User: The target is the bacillithiol system redox-active protein YtxJ from a Flavobacteriaceae bacterium.

Target sequence: MRIHSKEDFLSVFDKIVSHFDNMSWFFKKKKKESEYLNDLHKEYIKLSYQRPQVLFKHSHKCGTSTWVLREFNEMLEGVDCSFDFVLINVFDKRPLSNELSRVLDIPHQSPQVLVLKNGKVTDHASHGHILQLNITHLLC

Starting minibinder sequence: GKEFYMRIIYENGEFLIEKNMSDEEIKKFISSLSEEKRKIYKEEFLLFRRNFLEALESESKEEVLAISKEKDAYYGIYKKNGKLYGEFRLIA

In silico complex, binder last:
Amino acid sequence: MRIHSKEDFLSVFDKIVSHFDNMSWFFKKKKKESEYLNDLHKEYIKLSYQRPQVLFKHSHKCGTSTWVLREFNEMLEGVDCSFDFVLINVFDKRPLSNELSRVLDIPHQSPQVLVLKNGKVTDHASHGHILQLNITHLLC
Amino acid sequence: GKEFYMRIIYENGEFLIEKNMSDEEIKKFISSLSEEKRKIYKEEFLLFRRNFLEALESESKEEVLAISKEKDAYYGIYKKNGKLYGEFRLIA
């Protein structure tokens, strides 16, 4: 199915969501266009009580950051435990990157991995040290 | 076991959506889940939606933007050859 508008695209999601609620999507109130929240860091902390959150701060303007990210993603392919991985582009999402540094009390670096469990940073690494993490052990 | 699968490909203002089930089949599949499972998998589907929307707004060119593995629900969001991909899978 080809869709040319974001609104019509979102309607596909809303219809599927309505099946989880046993509620017709025709009876849903339409949400405002965007509800982007500057509180995404709070969601990662909340989700970390369910499963580990792997947050990767990345600078797409840096070849070293790109190479480390590629190698790290290969390491993640071997992990069979429950987890979330989210890439945080430090230029596109500077407020989120700054808030993570503030709330978690970990000085900003790029590339940087933060592993969150039960509302806390259990491990972090930066630059080439990221590739020295025993990621399976940290997530399992 | 039954599996629900959804794939989204975005390029140049156009969304291509592929599903292995019709809307009636999705409704039936979800209705067969326990109340607890419906709640968990709804949360995963909403996370998929949110992370895909975030990726639409990103200028990132990276291949992997998000991964989630939670028991019987999986999603991945990645860029490949200038296209944004989102894949969601649920195994009952």
């Amino acid at each position: 199915m080809r869709i040319h508008s974001k609104e019509d695209f979102l309607s596909v999601f809303d219809k599927i969501v309505s099946h989880f609620d046993n509620m017709s999507w025709f009876f849903k109130k339409k949400k405002k266009e965007s509800e982007y929240l500057n509180d995404l860091h709070k969601e990662y902390i909340k989700l970390s009580y369910q499963r580990p959150q792997v947050l990767f701060k990345h600078s797409h303007k840096c070849g070293t950051s790109t190479w480390v990210l590629r190698e790290f993603n290969e390491m993640l392919e071997g992990v069979d435990c429950s987890f979330d991985f989210v890439l945080i582009n430090v230029f596109d999402k500077r407020p989120l990157s700054n808030e993570l540094s503030r709330v978690l009390d970990i000085p900003h670096q790029s590339p940087q991995v933060l592993v969150l469990k039960n509302g806390k940073v259990t491990d972090h690494a930066s630059h080439g040290h990221i590739l020295q993490l025993n990621i399976t052990h940290l997530l399992c | 076991g039954k599996e629900f699968y959804m794939r989204i490909i975005y390029e140049n203002g156009e969304f291509l959506i592929e599903k292995n089930m019709s809307d009636e089949e999705i409704k039936k599949f979800i209705s067969s889940l326990s109340e607890e499972k419906r709640k968990i998998y709804k949360e995963e589907f909403l996370l998929f939606r949110r992370n895909f929307l975030e990726a639409l707004e990103s200028e990132s060119k990276e291949e992997v933007l998000a991964i989630s593995k939670e028991k019987d629900a999986y999603y991945g969001i990645y860029k490949k050859n200038g296209k944004l991909y989102g894949e969601f899978r649920l195994i009952a």

All structures and binding outcomes here are computed predictions, not measurements.

In the first trial, what does the binder change E62D do?

Reply: E62D ranks higher than the starting design and becomes the current lead. Neither side chain at this loop position holds a steady contact with the target, so local contacts do not explain the gain. Elsewhere, binder R50 now rests against target Y36, and the backbone of binder K71 hydrogen-bonds to target S82.

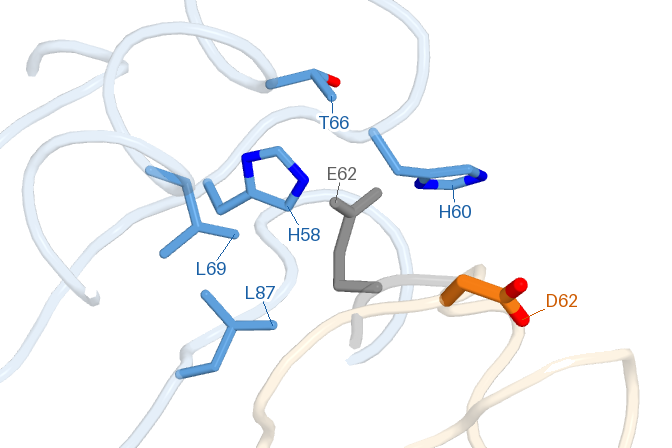
Binder change E62D, with the old side chain in gray, the new one in orange, and target H58, H60, T66, L69 and L87 in blue. Here and below, any dashes link polar atoms that lie close in one sampled model; the text counts only contacts that most of the models share.

User: What happens with R49E/E57M/S68E?

Reply: This variant is predicted to bind far more weakly, so the current lead stays. In the lead's second helix, R49 lies against target F13 and forms a salt bridge with target D14, while E57 only grazes target K6. Binder S68, in the third strand, hydrogen-bonds to target R51 and D84. The variant cannot be placed reliably on the target. Its new glutamates might be repelled by the two target aspartates, but that is an inference from the old contacts.

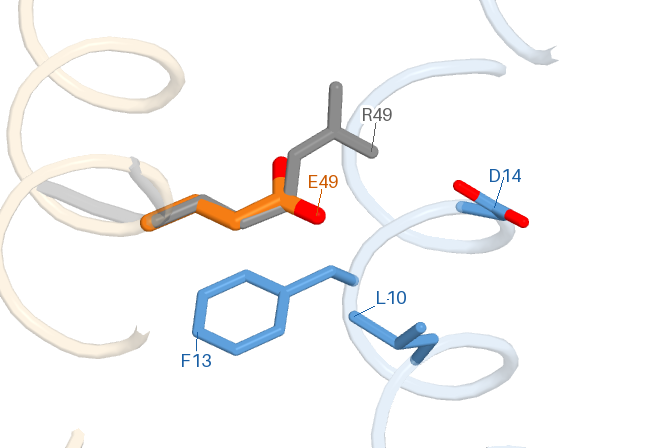
Binder R49E, with the variant laid onto the earlier design's pose, beside target L10, F13 and D14.

User: How does E44Y/F45I/S68Q fare?

Reply: The modelled interface deteriorates sharply, and the changes are dropped. In the second helix, binder Y44 loses the salt bridge that glutamate made with target R51. Binder I45 keeps target F13 but trades I16 and V17 for F20. Binder Q68 still hydrogen-bonds to target D84, though no longer to R51. Both the weakened hold on that arginine and the thinner hydrophobic cover could contribute.

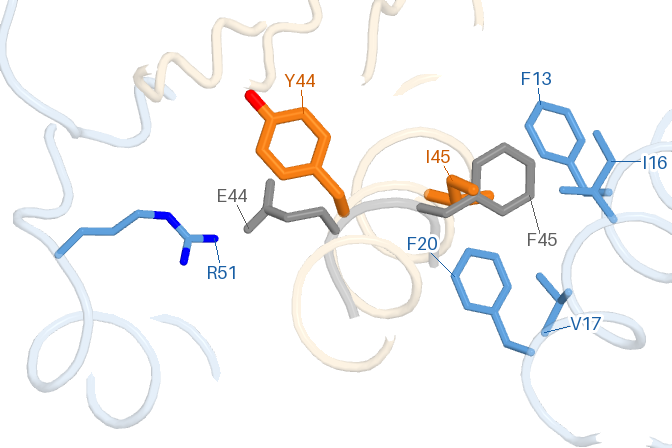
Binder F45I and E44Y with target F13, I16, V17, F20 and R51.

User: And I8R/V64H?

Reply: The pair is expected to reduce affinity greatly and is not kept. In the first strand, binder R8 touches target F9 and F13 as isoleucine did, but brings a charge into an aromatic patch. In the third strand, binder H64 retains target N73 and loses F85. Either change may be costly because it puts a polar group where a hydrophobic one sat.

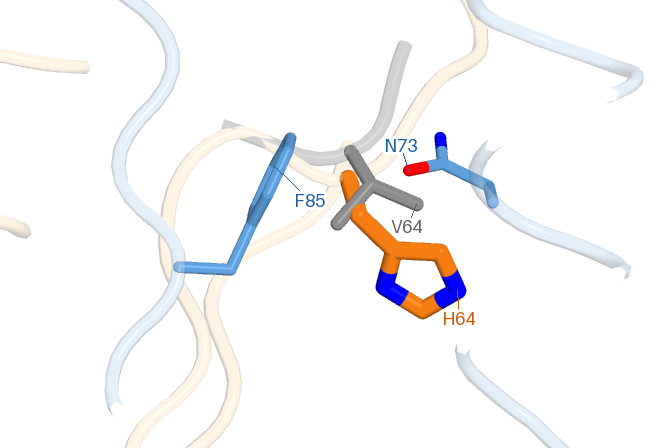
Binder V64H with target N73 and F85.

User: What does L47K do?

Reply: It ranks about level with the current lead, which stays. Like the leucine, this second-helix lysine leans on the target's own L47. It adds a salt bridge with target D84 but also comes near the positive target R51, so attraction and repulsion may roughly cancel.

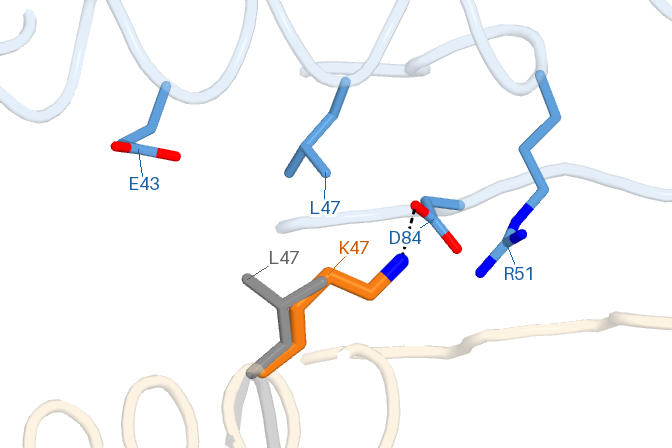
Binder L47K with target E43, L47, R51 and D84.

User: What about F15W/I67V/S68R?

Reply: Together they are predicted to diminish binding severely, and none is retained. In the second strand, binder W15 keeps the old contacts and adds target H4 and S5. In the third, binder V67 preserves the backbone hydrogen bond to target F85 but loses isoleucine's packing against target F83 and F85. Binder R68 replaces serine's hydrogen bonds with a salt bridge to target D84, while placing a positive charge near target R51. Lost packing and repulsion are plausible causes, though neither is isolated.

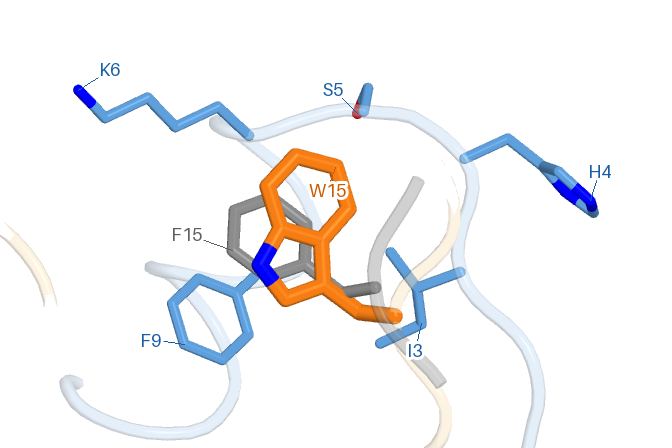
Binder F15W with target I3, H4, S5, K6 and F9.

User: How does I8L/K69L compare?

Reply: It ranks far lower, leaving the current lead in place. In the lead, binder I8 sits against target F9 and F13. Binder K69, in the third strand, hydrogen-bonds to the backbone of target V79 and both pairs with and lies against target F83. The variant has no trustworthy bound arrangement, so it is unclear whether the altered shape at position 8 or the lost amine at 69 matters more.

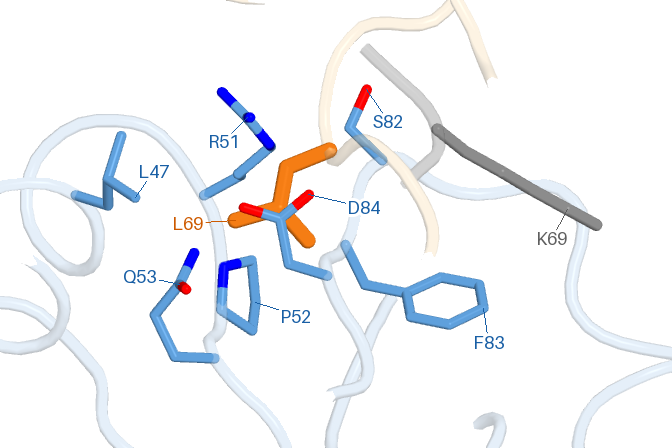
Binder K69L, with the variant laid onto the earlier design's pose, among target residues including R51, S82, F83 and D84.

User: What comes of I17V/S60E/E70G?

Reply: This design is predicted to bind more tightly and becomes the current lead, carrying E62D with it. Binder S60 hardly reached the target from its loop, whereas E60 hydrogen-bonds to target H58 and N89 and rests on H60 and L87. In the second strand, binder V17 keeps its backbone bond to target M1 and its contact with F9, but lets go of V12. Binder G70, in a loop, gives up a salt bridge to target R51 and a hydrogen bond to S82. The longer reach of glutamate at 60 is an appealing explanation, but the gain belongs to the trio.

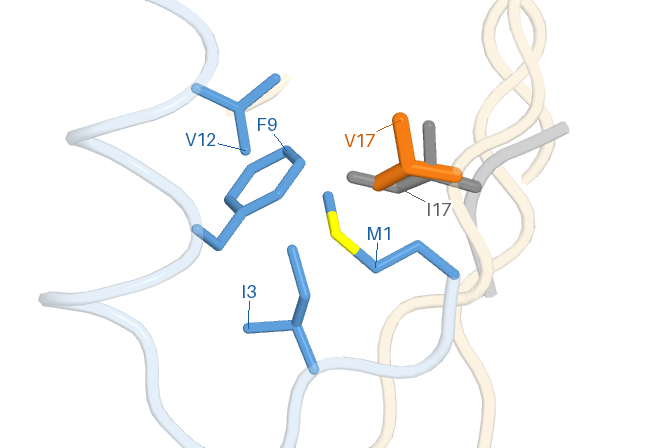
Binder I17V with target M1, I3, F9 and V12.

User: What is the result of V17L/S58K?

Reply: The modelled interface deteriorates greatly, so both changes are discarded. Binder L17 maintains the backbone bond to target M1 but shifts from target F9 to I3 and V12. In the loop after the second helix, binder S58 hydrogen-bonded to target D92, which K58 merely touches. Losing that bond may hurt, as may losing the target F9 contact that both isoleucine and valine provide.

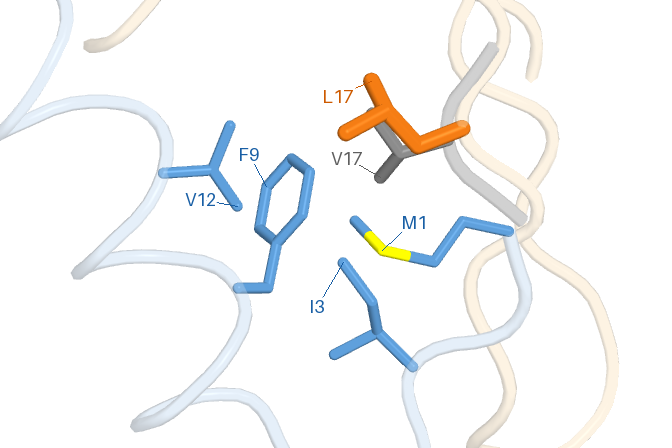
Binder V17L with target M1, I3, F9 and V12.

User: And V64I?

Reply: Predicted binding is essentially unchanged, and the current lead keeps valine. Both side chains reach from the binder's third strand to target F85, so the extra carbon appears to fit without adding anything useful.

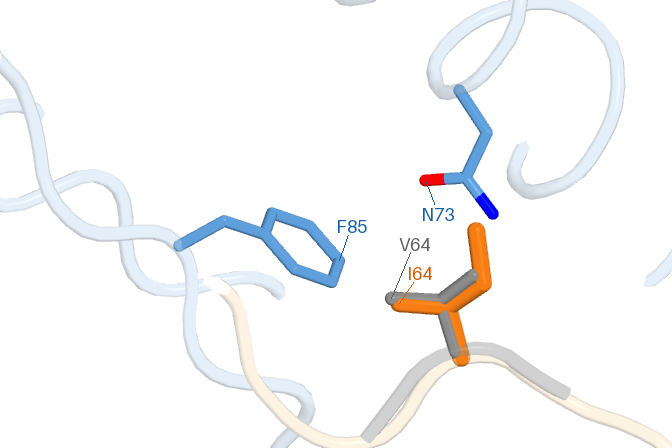
Binder V64I with target N73 and F85.

User: What does F45Y do?

Reply: Expected affinity stays about the same, so phenylalanine remains. From the binder's second helix, either ring covers target F13, I16, V17 and F20. This suggests that the ring does the work on this hydrophobic surface and the hydroxyl is simply tolerated.

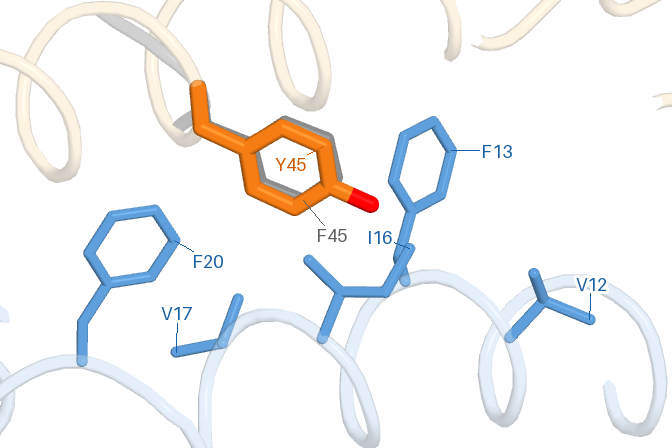
Binder F45Y with target V12, F13, I16, V17 and F20.

User: How does R50K/E60S turn out?

Reply: It ranks lower than the current lead and is set aside. In the second helix, binder R50 touched target L37 and L40 and hydrogen-bonded to the backbone of N38; lysine keeps only L40. Back at serine, binder position 60 retains its bond to target N89 but loses H58, H60 and L87. That fits a useful role for binder E60, although the loss of arginine could also explain the decline.

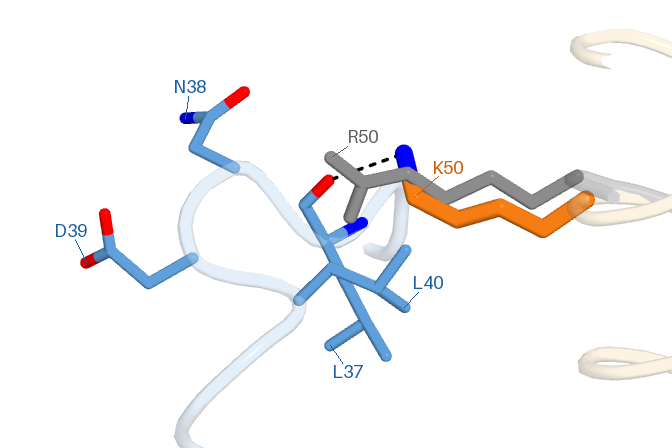
Binder R50K with target L37, N38, D39 and L40.

User: What about E14L/L90I?

Reply: The ranking hardly moves, and neither change is adopted. In the second strand, binder L14 still lies against target R2 and H4, without glutamate's salt bridge to R2. Binder position 90, in the fifth strand, only brushes target F20 either way. The salt bridge therefore seems dispensable.

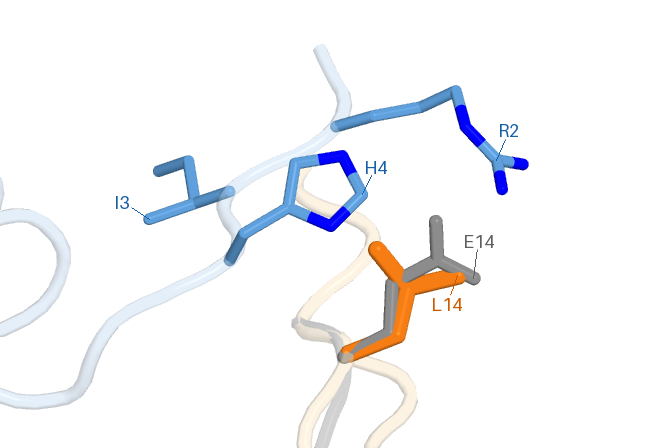
Binder E14L with target R2, I3 and H4.

User: What happens with L65V/S68Q?

Reply: The pair is predicted to bind much more weakly, and the current lead stands. In the third strand, binder V65 preserves leucine's backbone hydrogen bond with target L87. Binder Q68 touches target D84 but loses serine's hydrogen bonds to both R51 and D84. Every variant so far that replaces binder S68 ranks far lower, which suggests that this site needs a small hydroxyl side chain, though each also carries other changes.

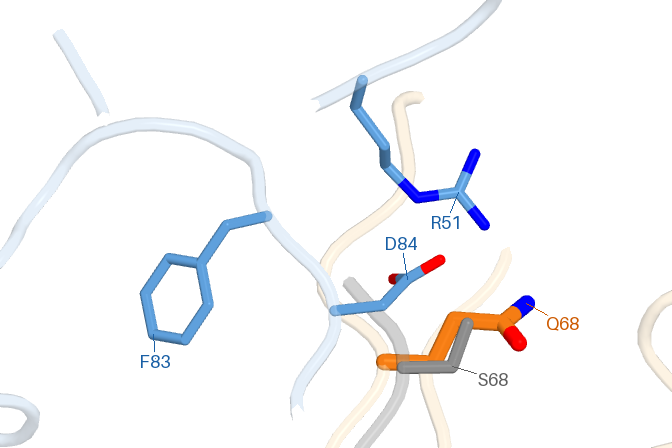
Binder S68Q with target R51, F83 and D84.

User: How does L53E/K69N fare?

Reply: The modelled interface holds about steady, and the changes are not carried forward. In the second helix, binder E53 keeps target L10 and exchanges F9 for K6. Binder N69 loses the hydrogen bonds to target V79 and S82, yet still bonds to D84 and the backbone of F83. Lysine is apparently not essential there, at least with a polar replacement in this pairing.

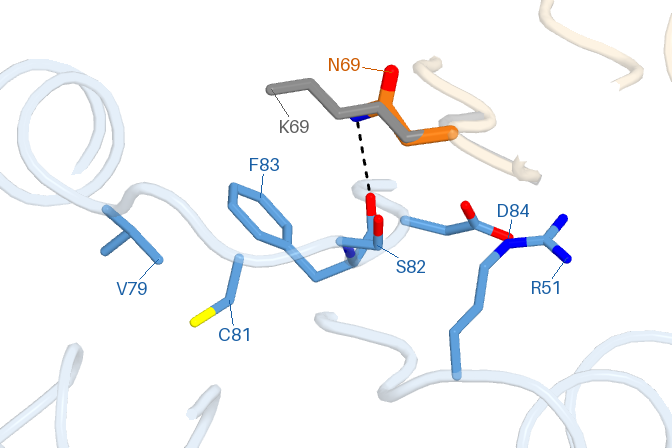
Binder K69N with target R51, V79, C81, S82, F83 and D84.

User: And E43R/L65V?

Reply: It ranks about the same, so the current lead is unchanged. In the second helix, binder E43 formed a salt bridge with target K46. Binder R43 pairs with the target's E43 instead, while sitting near the like charge of target K46. Binder V65 again keeps the backbone bond to target L87. Since L65V is tolerated here, S68Q is the likelier cause of the large drop with L65V/S68Q.

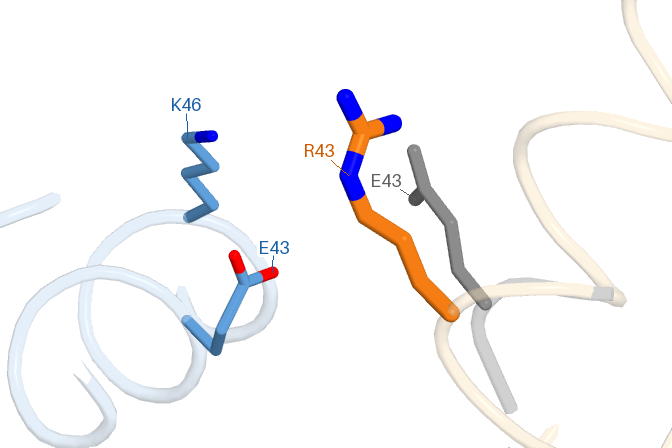
Binder E43R with target E43 and K46.

User: What does E43L do?

Reply: It is expected to leave affinity much as it is, and it is not kept. Binder L43 exchanges the salt bridge with target K46 for packing against target E43, K46 and L47. With acidic, basic and hydrophobic side chains all faring similarly, this binder position looks permissive.

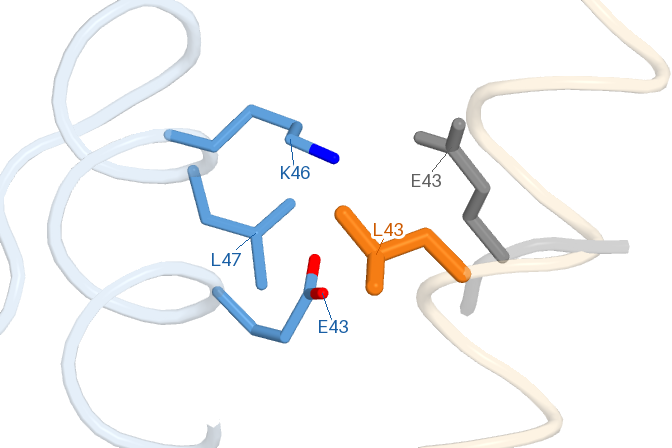
Binder E43L with target E43, K46 and L47.

User: How about R38K?

Reply: There is no clear shift in predicted binding, so arginine stays. Binder R38, in the second helix, only skims target F20, and lysine makes similarly faint contact with target F20 and N22. A swap that preserves charge at the rim probably has little to disturb.

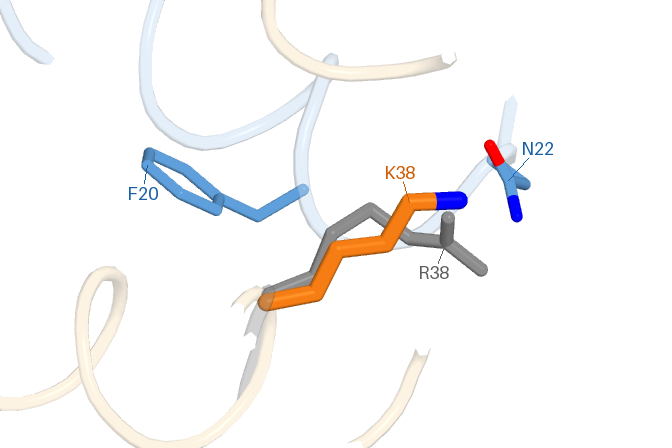
Binder R38K with target F20 and N22.

User: What comes of I30T/L47K?

Reply: The pair is expected to enhance affinity, and it joins the current lead. In the first helix, binder T30 keeps isoleucine's contacts with target H19 and F20 and adds a hydrogen bond to the H19 backbone. Binder K47 holds on to target L47, loses target L37 and E43, and again forms a salt bridge with target D84 close to R51. L47K alone made no real difference earlier, which points toward the threonine. That was in a different lead, however, so a joint effect remains possible.

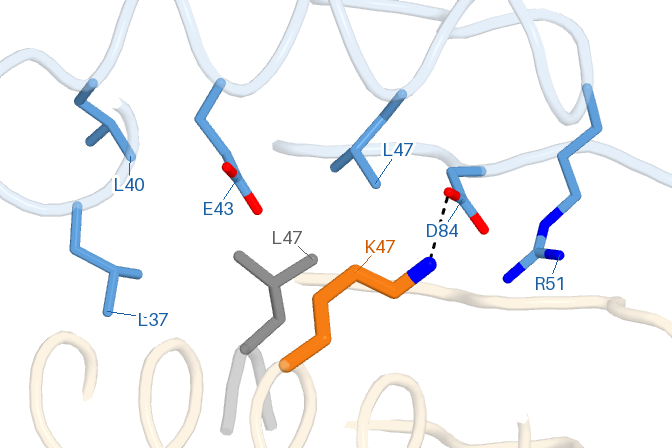
Binder L47K with target L37, L40, E43, L47, R51 and D84.

User: Which design is best overall?

Reply: The best carries I17V/I30T/L47K/S60E/E62D/E70G. It ranks far higher than the starting design, and its interface is predicted with confidence.

Final sequence: GKEFYMRIIYENGEFLVEKNMSDEEIKKFTSSLSEEKRKIYKEEFLKFRRNFLEALESEEKDEVLAISKGKDAYYGIYKKNGKLYGEFRLIA

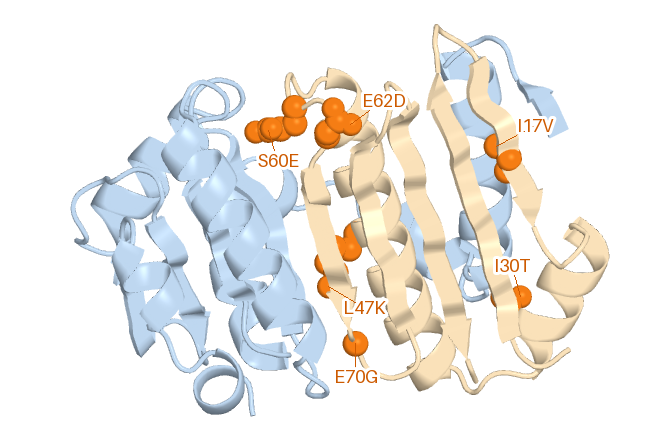
The whole final complex, with the target in pale blue, the binder in pale orange, and side chains that differ from the start as orange spheres.

User: What does this target want from a binder?

Reply: The predictions favor hydrophobic cover for the target helix bearing F9, F13, I16, V17 and F20. Binder M6, I8, F15, V17, F45, F48 and F52 supply much of it, and tyrosine serves about as well at 45. At the edge, binder T30 combines packing with a hydrogen bond, while binder D23, K42 and R49 meet the opposite charges of target K15, D21 and D14, respectively.

They also favor backbone pairing at two sites: binder 15 and 17 with target I3 and M1, and binder 65, 67 and 69 with target L87, F85 and F83. Along the latter stretch, the preferred binder side chains are valine or isoleucine at 64, isoleucine at 67, and especially serine at 68, bridging target R51 and D84. In the nearby binder loop, the favored set is S58 bonding to target D92, E60 reaching target L87 and N89, and aspartate at 62.

The clearest thing to avoid is a larger residue at binder 68. Replacing binder I8 or S58, reversing the charge at 49, removing the ring at 45, or placing leucine at 17 or 69 also accompanies large predicted losses, though always alongside other changes. Binder positions 14, 38, 43 and 90 accept the substitutions tried with little predicted effect.